# Side-chain swaps in a nanobody against a Streptomyces ACB domain-containing protein

Target, an ACB domain-containing protein from Streptomyces: MSVGLDNPEFAQAAENIKRLTDTPDTDTRLKLYAYFQQAIIGDASTHAPAGTLDFAAKAKWHAWNEVRGMDQSEATLKYIELAKAVLQR

Starting nanobody, numbered sequentially rather than by an antibody scheme: QVQLVESGGGLVQAGGSLRLSCAASGFTFPILVYYWYRQAPGKEREWVAAIAVERGTTRYADSVKGRFTISRDNAKNTVYLQMNSLKPEDTAVYYCNVASDSEDFLPDMYWGQGTQVTVSA

Here is the predicted structure of the unmutated complex.
Amino acid sequence: MSVGLDNPEFAQAAENIKRLTDTPDTDTRLKLYAYFQQAIIGDASTHAPAGTLDFAAKAKWHAWNEVRGMDQSEATLKYIELAKAVLQR
Amino acid sequence: QVQLVESGGGLVQAGGSLRLSCAASGFTFPILVYYWYRQAPGKEREWVAAIAVERGTTRYADSVKGRFTISRDNAKNTVYLQMNSLKPEDTAVYYCNVASDSEDFLPDMYWGQGTQVTVSA
């Protein structure tokens, strides 16, 4: 089964999303981020970033951590599914 | 300014080797993935290889497995494609494509200008 690294549809979806002029809301962007990271890397680090003023980094980690355990092929499909829904809005 | 500069293309006889480079500069967020794509005349662009930066995981298209190797130099922010046992069907413009992290949580995608690889019979 293909994963984010070797799925051309996944890469194309990421590019298409970035071209949108009507940017999706923050919750949707965080879900896309989480599936992207899970599809490319797998599970988030075991510890949330601590002591940082970078609230975006904290939000990114929490979103990614919520999909911990999802295999990379499933995350790839979830990313594509969500991206297609956003592109059809 | 983000820049991706590809080099190393050229003309080579079948069975030969080439090493492509893609030098990345100007990124303010971490690079997540390097991809190599290629496009032959009259064909759609096709994926060739990828390397995930954090874990170094590599993937290859079936048509190049065992012949091509993707690697990176952490110190130089440069990705390479070592192409061995080249065949005429490998003739294409080869593109570097990079996904980087971003402020808006959507990875930024960047493309290089491409470098021509021509494999003669």

All structures here are computed, not measured, as is every verdict on whether a swap strengthens, weakens or preserves binding.

## 1. Binder positions 52 and 105

The first mutant changes alanine 52 to proline in CDR2 and phenylalanine 105 to glycine in CDR3. Ala52 rests against target Leu5, while Phe105 lies against target Arg29, Leu30, Ala56 and Lys60. The predicted change in binding is a decrease, so the starting design remains the incumbent, the best so far.

Pro52 still meets Leu5, but Gly105 only grazes target Arg29, Tyr33 and Lys60, and contacts with target Gly4, Ile40 and Ile41 are lost elsewhere. Removing the ring probably leaves a gap, though the proline may also contribute.

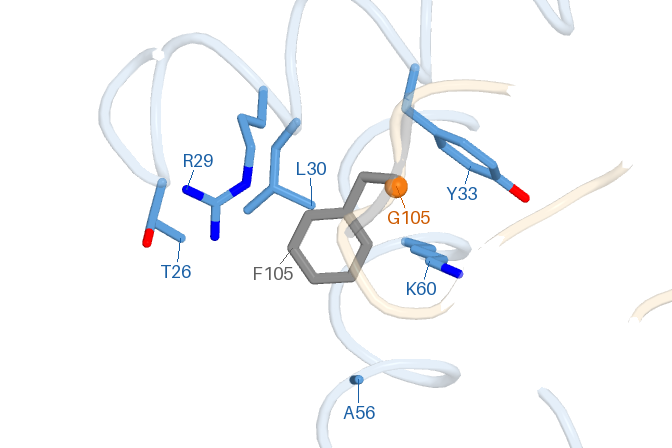
Phenylalanine 105 to glycine near target Arg29, Leu30, Ala56 and Lys60, with the old side chain gray, the new one orange and target residues blue. Only one of the repeated predictions is pictured each time, with dashes for its possible hydrogen bonds; the discussion ignores those that don't recur across predictions.

## 2. Binder position 104

This swap is aspartate 104 to arginine. Asp104, in CDR3, forms a salt bridge with target Lys18, and its backbone hydrogen-bonds to target Arg29. The binder's modelled grip is greatly loosened, and the incumbent stays.

The mutant cannot be placed reliably on the target. Charge reversal likely replaces attraction with repulsion beside these basic residues.

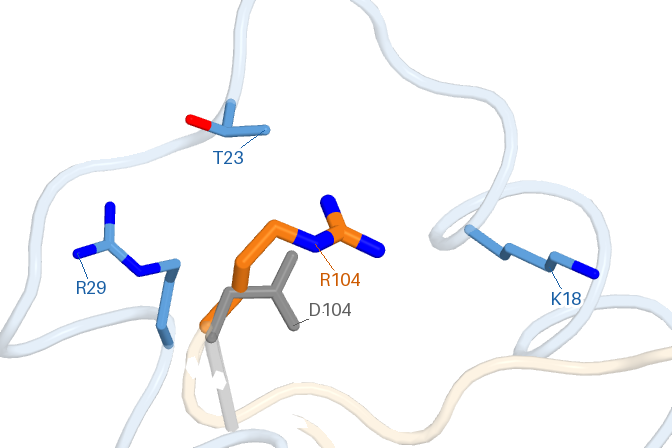
Aspartate 104 to arginine, with target Lys18, Thr23 and Arg29.

## 3. Binder positions 57 and 108

Here the swaps are threonine 57 to tyrosine in CDR2 and aspartate 108 to serine in CDR3. Thr57 touches target Leu5, and Asp108 lies along target Lys18 in a salt bridge. Binding is predicted to improve, and this mutant becomes the incumbent.

Tyr57 now reaches target Ile41, Ser108 hydrogen-bonds to Lys18, and binder Arg59 picks up target Val3. The ring may cover more nonpolar surface while serine still satisfies the lysine, but neither swap is tested alone.

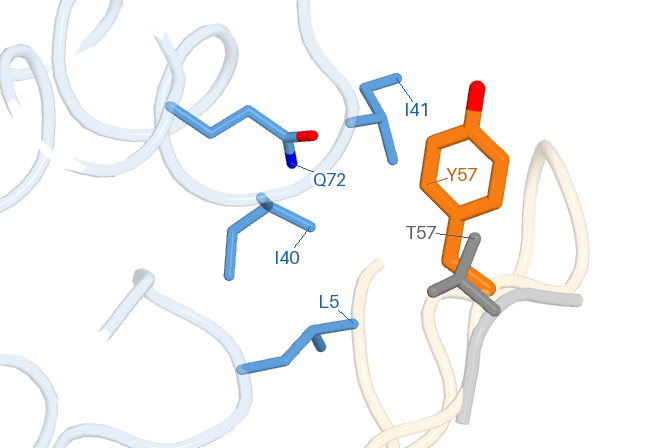
Threonine 57 to tyrosine, with target Leu5, Ile40, Ile41 and Gln72.

## 4. Binder position 103

The mutant changes glutamate 103 to aspartate, at a CDR3 position with no lasting target contact. Incorporating the swap is expected to boost affinity, and it is carried forward.

Asp103 makes no lasting contact either, so the contacts do not explain the gain. The shorter side chain might help the loop hold its shape.

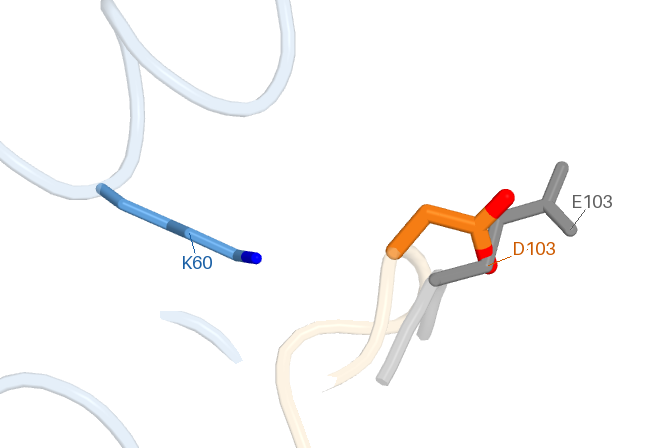
Glutamate 103 to aspartate, with target Lys60.

## 5. Binder position 52

The swap is alanine 52 to glycine, removing the methyl group that meets target Leu5. With it, the nanobody ends up a much weaker predicted binder, and the incumbent is retained.

Gly52 has no persistent contact. Binder Leu32, Tyr35 and Glu54 also lose their hold on target Phe36, Gly4 and Ile41, respectively. The methyl probably fills a small space, and glycine's flexibility may unsettle CDR2.

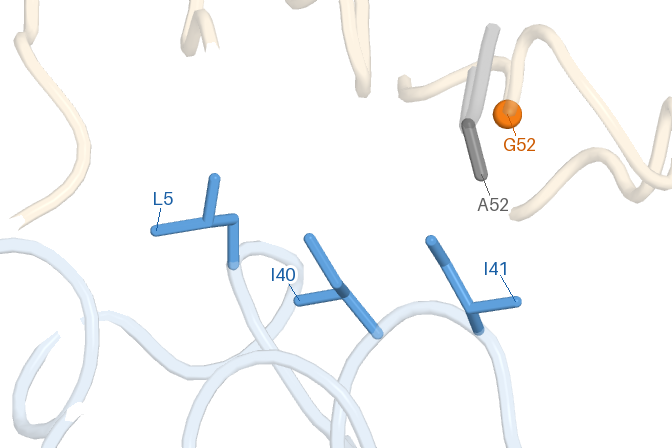
Alanine 52 to glycine, with target Leu5, Ile40 and Ile41.

## 6. Binder position 106

This mutant changes leucine 106 to tyrosine. Leu106, in CDR3, nestles among target Ile17, Arg29 and Leu32, and its backbone hydrogen-bonds to target Lys18. In silico, the swap should sharply lower affinity, so it is dropped.

No trustworthy binding mode emerges. The site appears suited to a compact aliphatic group, and a long, rigid ring with a polar tip may not fit.

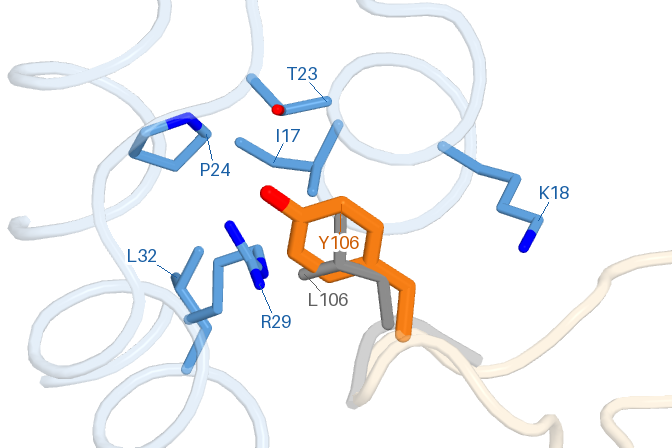
Leucine 106 to tyrosine, with target Ile17, Lys18, Arg29 and Leu32.

## 7. Binder positions 105 and 107

The swaps are phenylalanine 105 to glutamate and proline 107 to methionine, both in CDR3. Phe105 covers target Arg29, Leu30, Ala56 and Lys60, and Pro107 sits against target Phe36. The computed change in binding is a large decrease, and the incumbent holds.

Glu105 gains a salt bridge with Arg29 but loses Ala56, while Met107 touches both Phe36 and target Tyr33. Farther away, binder Tyr35 and Trp47 lose hydrogen bonds to the target backbone at Gly4 and Leu5. The new contacts may not repay the loss of an aromatic ring and of proline's rigidity.

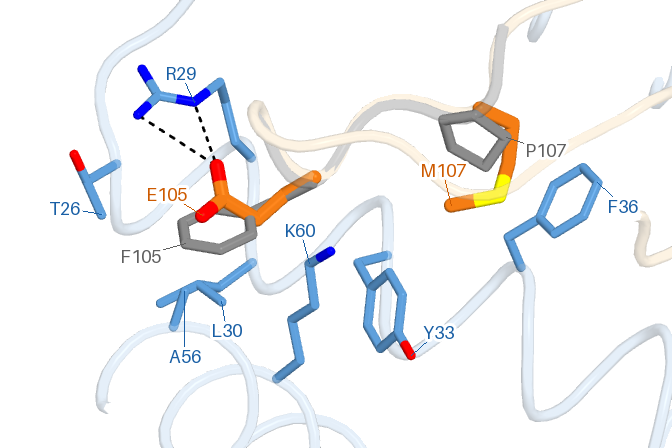
Phenylalanine 105 to glutamate and proline 107 to methionine, with target Arg29, Leu30, Tyr33, Phe36 and Lys60.

## 8. Binder positions 55 and 101

This mutant combines arginine 55 to leucine in CDR2 with aspartate 101 to glycine in CDR3. Arg55 leans on target Ile41 and hydrogen-bonds to the target backbone at Ile41 and Asp43; Asp101 forms a salt bridge with target Lys60. The predicted grip is severely loosened, and neither swap is kept.

The model finds no dependable arrangement. Neither new side chain can supply the lost polar bonds, and either loss could be responsible.

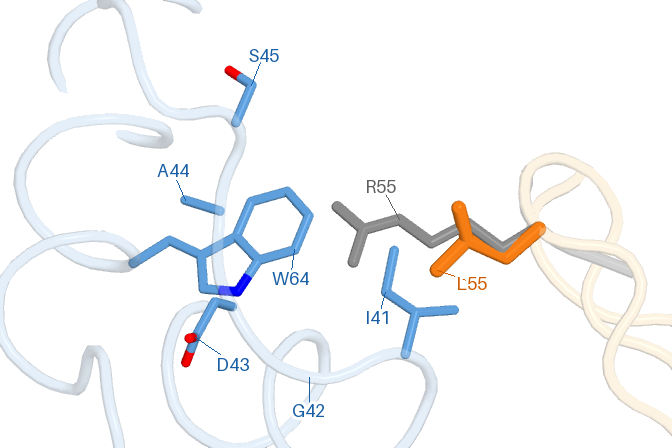
Arginine 55 to leucine, with the mutant overlaid on the incumbent's pose near target Ile41, Gly42 and Asp43.

## 9. Binder position 106

The swap is leucine 106 to aspartate, at the residue tucked among target Ile17, Arg29 and Leu32. Binding is predicted to be greatly weakened relative to the incumbent, which stands.

The mutant's placement is uncertain. Despite the nearby basic residues, burying a carboxylate against nonpolar side chains is probably costly. Together with tyrosine, this suggests a site that selects for both shape and hydrophobicity.

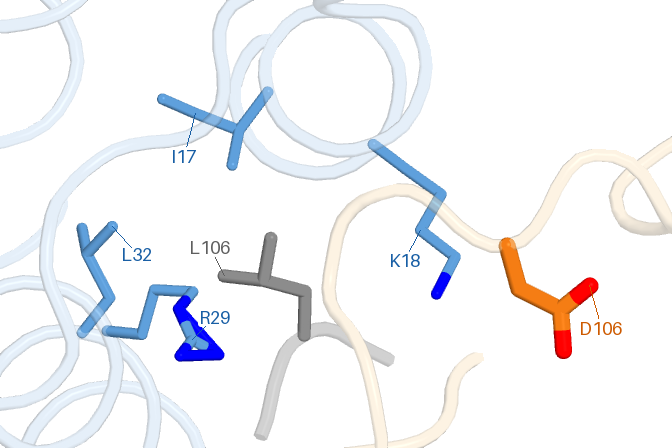
Leucine 106 to aspartate, with the mutant overlaid on the incumbent's pose near target Ile17, Lys18, Arg29 and Leu32.

## 10. Binder positions 35 and 107

The swaps are tyrosine 35 to valine in CDR1 and proline 107 to glutamate in CDR3. Tyr35 hydrogen-bonds to the backbone of target Gly4 and touches target Leu5, while Pro107 meets target Phe36. Incorporating both is expected to reduce affinity steeply, and the incumbent remains.

No reliable complex results. Valine lacks tyrosine's reach and hydroxyl, and glutamate puts a charge beside a nonpolar ring; their separate effects are unknown.

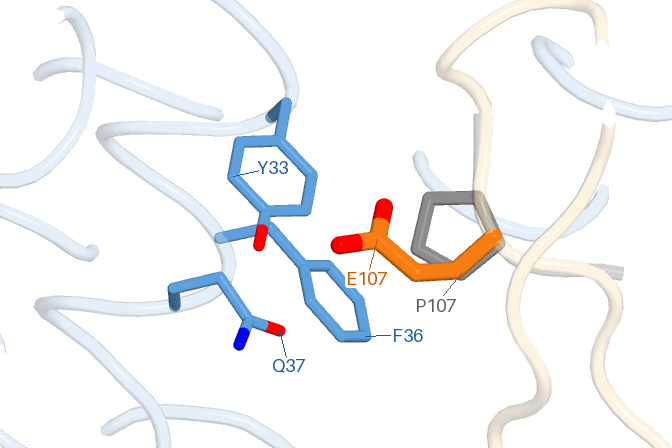
Proline 107 to glutamate, with target Tyr33, Phe36 and Gln37.

## 11. Binder position 104

This mutant changes aspartate 104 to glutamine, replacing the salt-bridge partner of target Lys18 with a neutral amide. It ends up a far weaker binder in the prediction and is set aside.

As with arginine, the model cannot settle on a pose. Repulsion alone therefore seems an incomplete explanation, and the position probably needs aspartate's negative charge, its short length, or both.

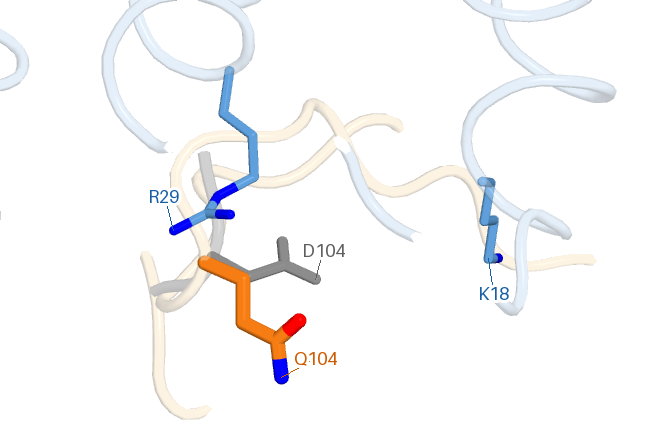
Aspartate 104 to glutamine, with target Lys18 and Arg29.

## 12. Binder positions 51 and 109

The swaps are isoleucine 51 to phenylalanine in CDR2 and methionine 109 to phenylalanine in CDR3. Ile51 only brushes target Leu5, and Met109 lies against target Ala14 and Glu15. In silico, the pair should raise affinity, and the mutant takes over as the incumbent.

Both rings keep their predecessors' contacts. Binder Tyr35 trades target Gly4 and Leu5 for Ala11, binder Trp47 gains target Pro8, and binder Leu32 eases off target Phe36. Phe109 may cover the helix better, or Phe51 may adjust the seating indirectly; the credit cannot be divided.

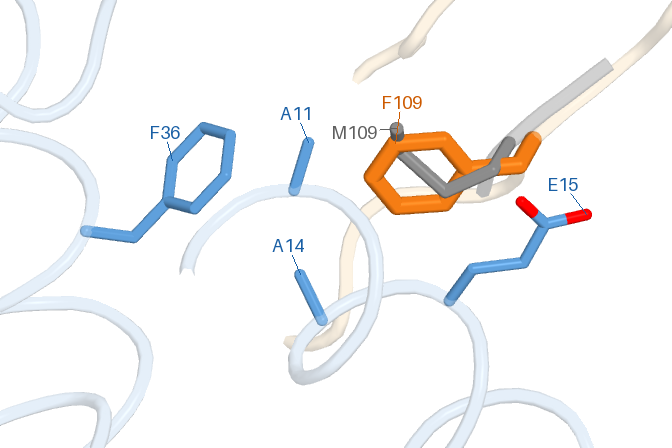
Methionine 109 to phenylalanine, with target Ala11, Ala14, Glu15 and Phe36.

## 13. Binder position 52

The swap is alanine 52 to proline, now on its own, at the residue facing target Leu5. The predicted change in binding is a decrease, and the incumbent is unchanged.

Pro52 keeps Leu5, but binder Tyr35, Trp47 and Tyr57 lose target Ala11, Pro8 and Ile41, respectively. Given the glycine result, this site seems to prefer a small side chain on an ordinary backbone.

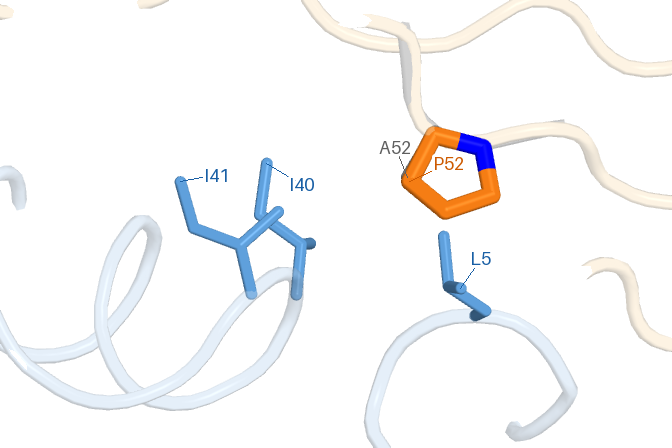
Alanine 52 to proline, with target Leu5, Ile40 and Ile41.

## 14. Binder position 109

This mutant changes phenylalanine 109 to tyrosine, adding a hydroxyl to the ring that lies on target Ala14 and Glu15. The modelled grip is loosened, so Phe109 stays.

Tyr109 touches the same residues, leaving the drop unexplained by contacts. The hydroxyl may lose access to water without finding a partner.

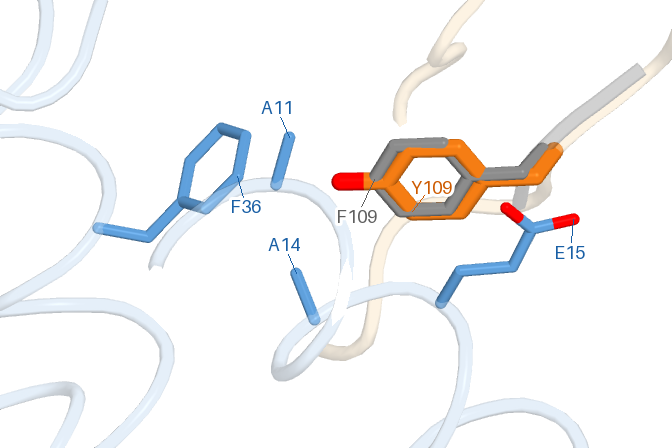
Phenylalanine 109 to tyrosine, with target Ala11, Ala14, Glu15 and Phe36.

## 15. Binder positions 59 and 102

The swaps are arginine 59 to valine in CDR2 and serine 102 to tyrosine in CDR3. Arg59 runs along target Leu5 and Asp6, forming a salt bridge with the latter, and the Ser102 backbone hydrogen-bonds to target Lys60. Predicted binding is much weakened relative to the incumbent, which is kept.

The mutant has no convincing docked position. Valine cannot pair with Asp6, and tyrosine may crowd the loop, so either could contribute.

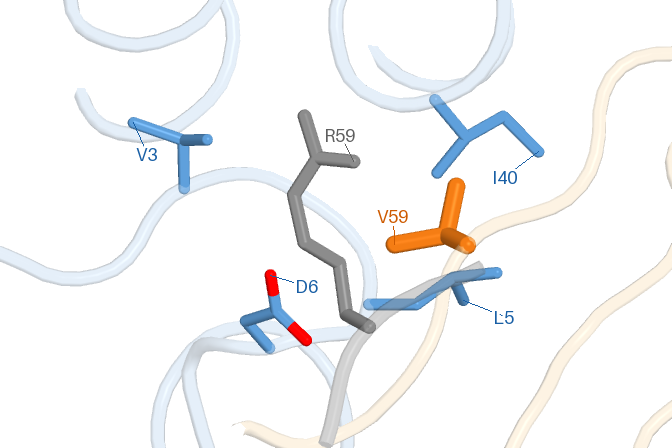
Arginine 59 to valine, with target Val3, Leu5, Asp6 and Ile40.

## 16. Binder positions 32 and 51

This mutant pairs leucine 32 to phenylalanine in CDR1 with phenylalanine 51 to histidine in CDR2. Binder Leu32 skims target Phe36 and Gln37, and Phe51 skims target Leu5. Incorporating both is predicted to reduce affinity greatly, and they are discarded.

Neither new residue holds a contact. The binder shifts, its Tyr35 leaving target Ala11 and its Phe105 leaving target Ala56. Since the old contacts are so light, the effect is plausibly indirect, through the shape of the loops.

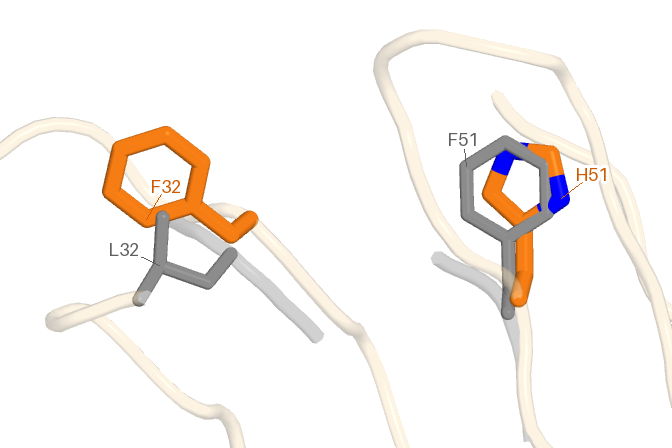
Leucine 32 to phenylalanine and phenylalanine 51 to histidine, with the incumbent overlaid on the mutant's pose and no target residue near enough to draw.

## 17. Binder positions 57 and 105

The swaps are tyrosine 57 to serine and phenylalanine 105 to isoleucine. Tyr57 rests on target Ile41, and Phe105 on target Arg29, Leu30, Ala56 and Lys60. With both in place, the nanobody ends up a weaker predicted binder, and the incumbent stands.

Ser57 loses Ile41 and only grazes target Leu5, while Ile105 exchanges Ala56 for target Tyr33. Smaller side chains probably cover less surface, although the cost of each is not isolated.

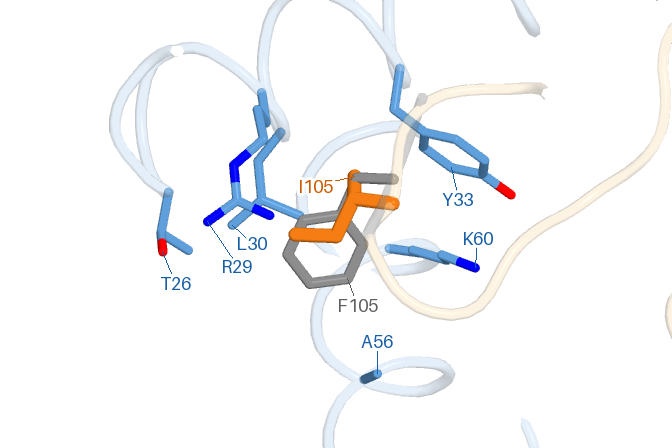
Phenylalanine 105 to isoleucine, with target Arg29, Leu30, Tyr33, Ala56 and Lys60.

## 18. Binder positions 102 and 104

The swaps are serine 102 to arginine and aspartate 104 to tyrosine. Their backbones hydrogen-bond to target Lys60 and Arg29, respectively, and Asp104 also pairs with target Lys18. In silico, the mutant should have much lower affinity, and it is not adopted.

The binder moves. Arg102 bonds to the target backbone at Lys18 and Leu20, while Tyr104 keeps the Arg29 bond and meets target Ala56. Other contacts form, but the salt bridge is gone, and binder Val33, Tyr35 and Trp47 lose target Leu5, Ala11 and Pro8. The result fits a need for Asp104, though Arg102 may share the blame.

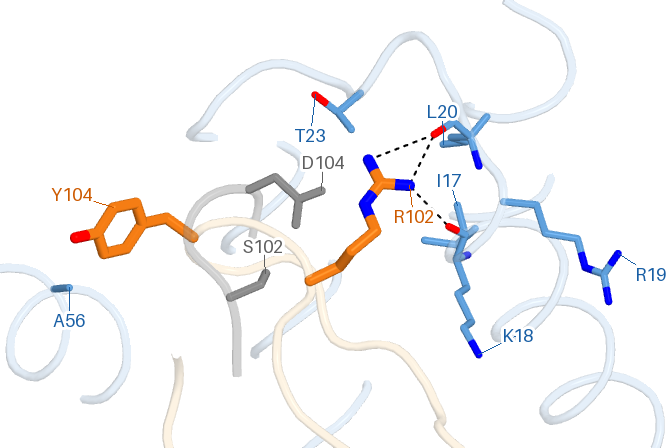
Serine 102 to arginine and aspartate 104 to tyrosine, with the incumbent overlaid on the mutant's pose near target Lys18, Leu20 and Ala56.

## The best design and the target's preferences

The best design overall is mutant 12: QVQLVESGGGLVQAGGSLRLSCAASGFTFPILVYYWYRQAPGKEREWVAAFAVERGYTRYADSVKGRFTISRDNAKNTVYLQMNSLKPEDTAVYYCNVASDSDDFLPSFYWGQGTQVTVSA

It carries Phe51, Tyr57, Asp103, Ser108 and Phe109. Its modelled interface is confident, and it is predicted to bind far better than the starting nanobody.

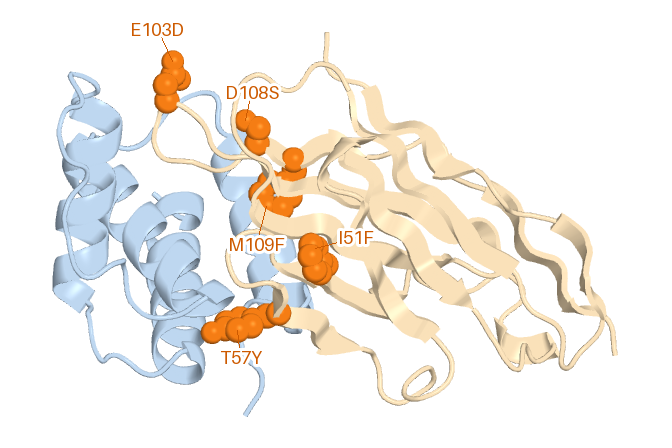
The final complex, with the target pale blue, the binder pale orange and the side chains that differ from the start as orange spheres.

The predictions favor a CDR3 that combines acidic and nonpolar side chains. Single swaps support Asp104 opposite target Lys18, Leu106 among target Ile17, Arg29 and Leu32, and phenylalanine over tyrosine at 109 against target Ala14 and Glu15. They also favor Ala52 in CDR2 against target Leu5, and aspartate over glutamate at 103.

Paired swaps give less certain support to Phe105 over target Leu30 and Ala56, Pro107 at target Phe36, and Tyr57 at target Ile41. The same holds for the charged anchors: Arg55 at the target backbone of Ile41 and Asp43, Arg59 at target Asp6, and Asp101 at target Lys60.

The predictions disfavor removing the acid at 104, placing a charge or a bulky polar ring at 106, and using glycine or proline at 52. They also caution against trading an established anchor for new contacts, even a new salt bridge, when the rest of the interface loosens.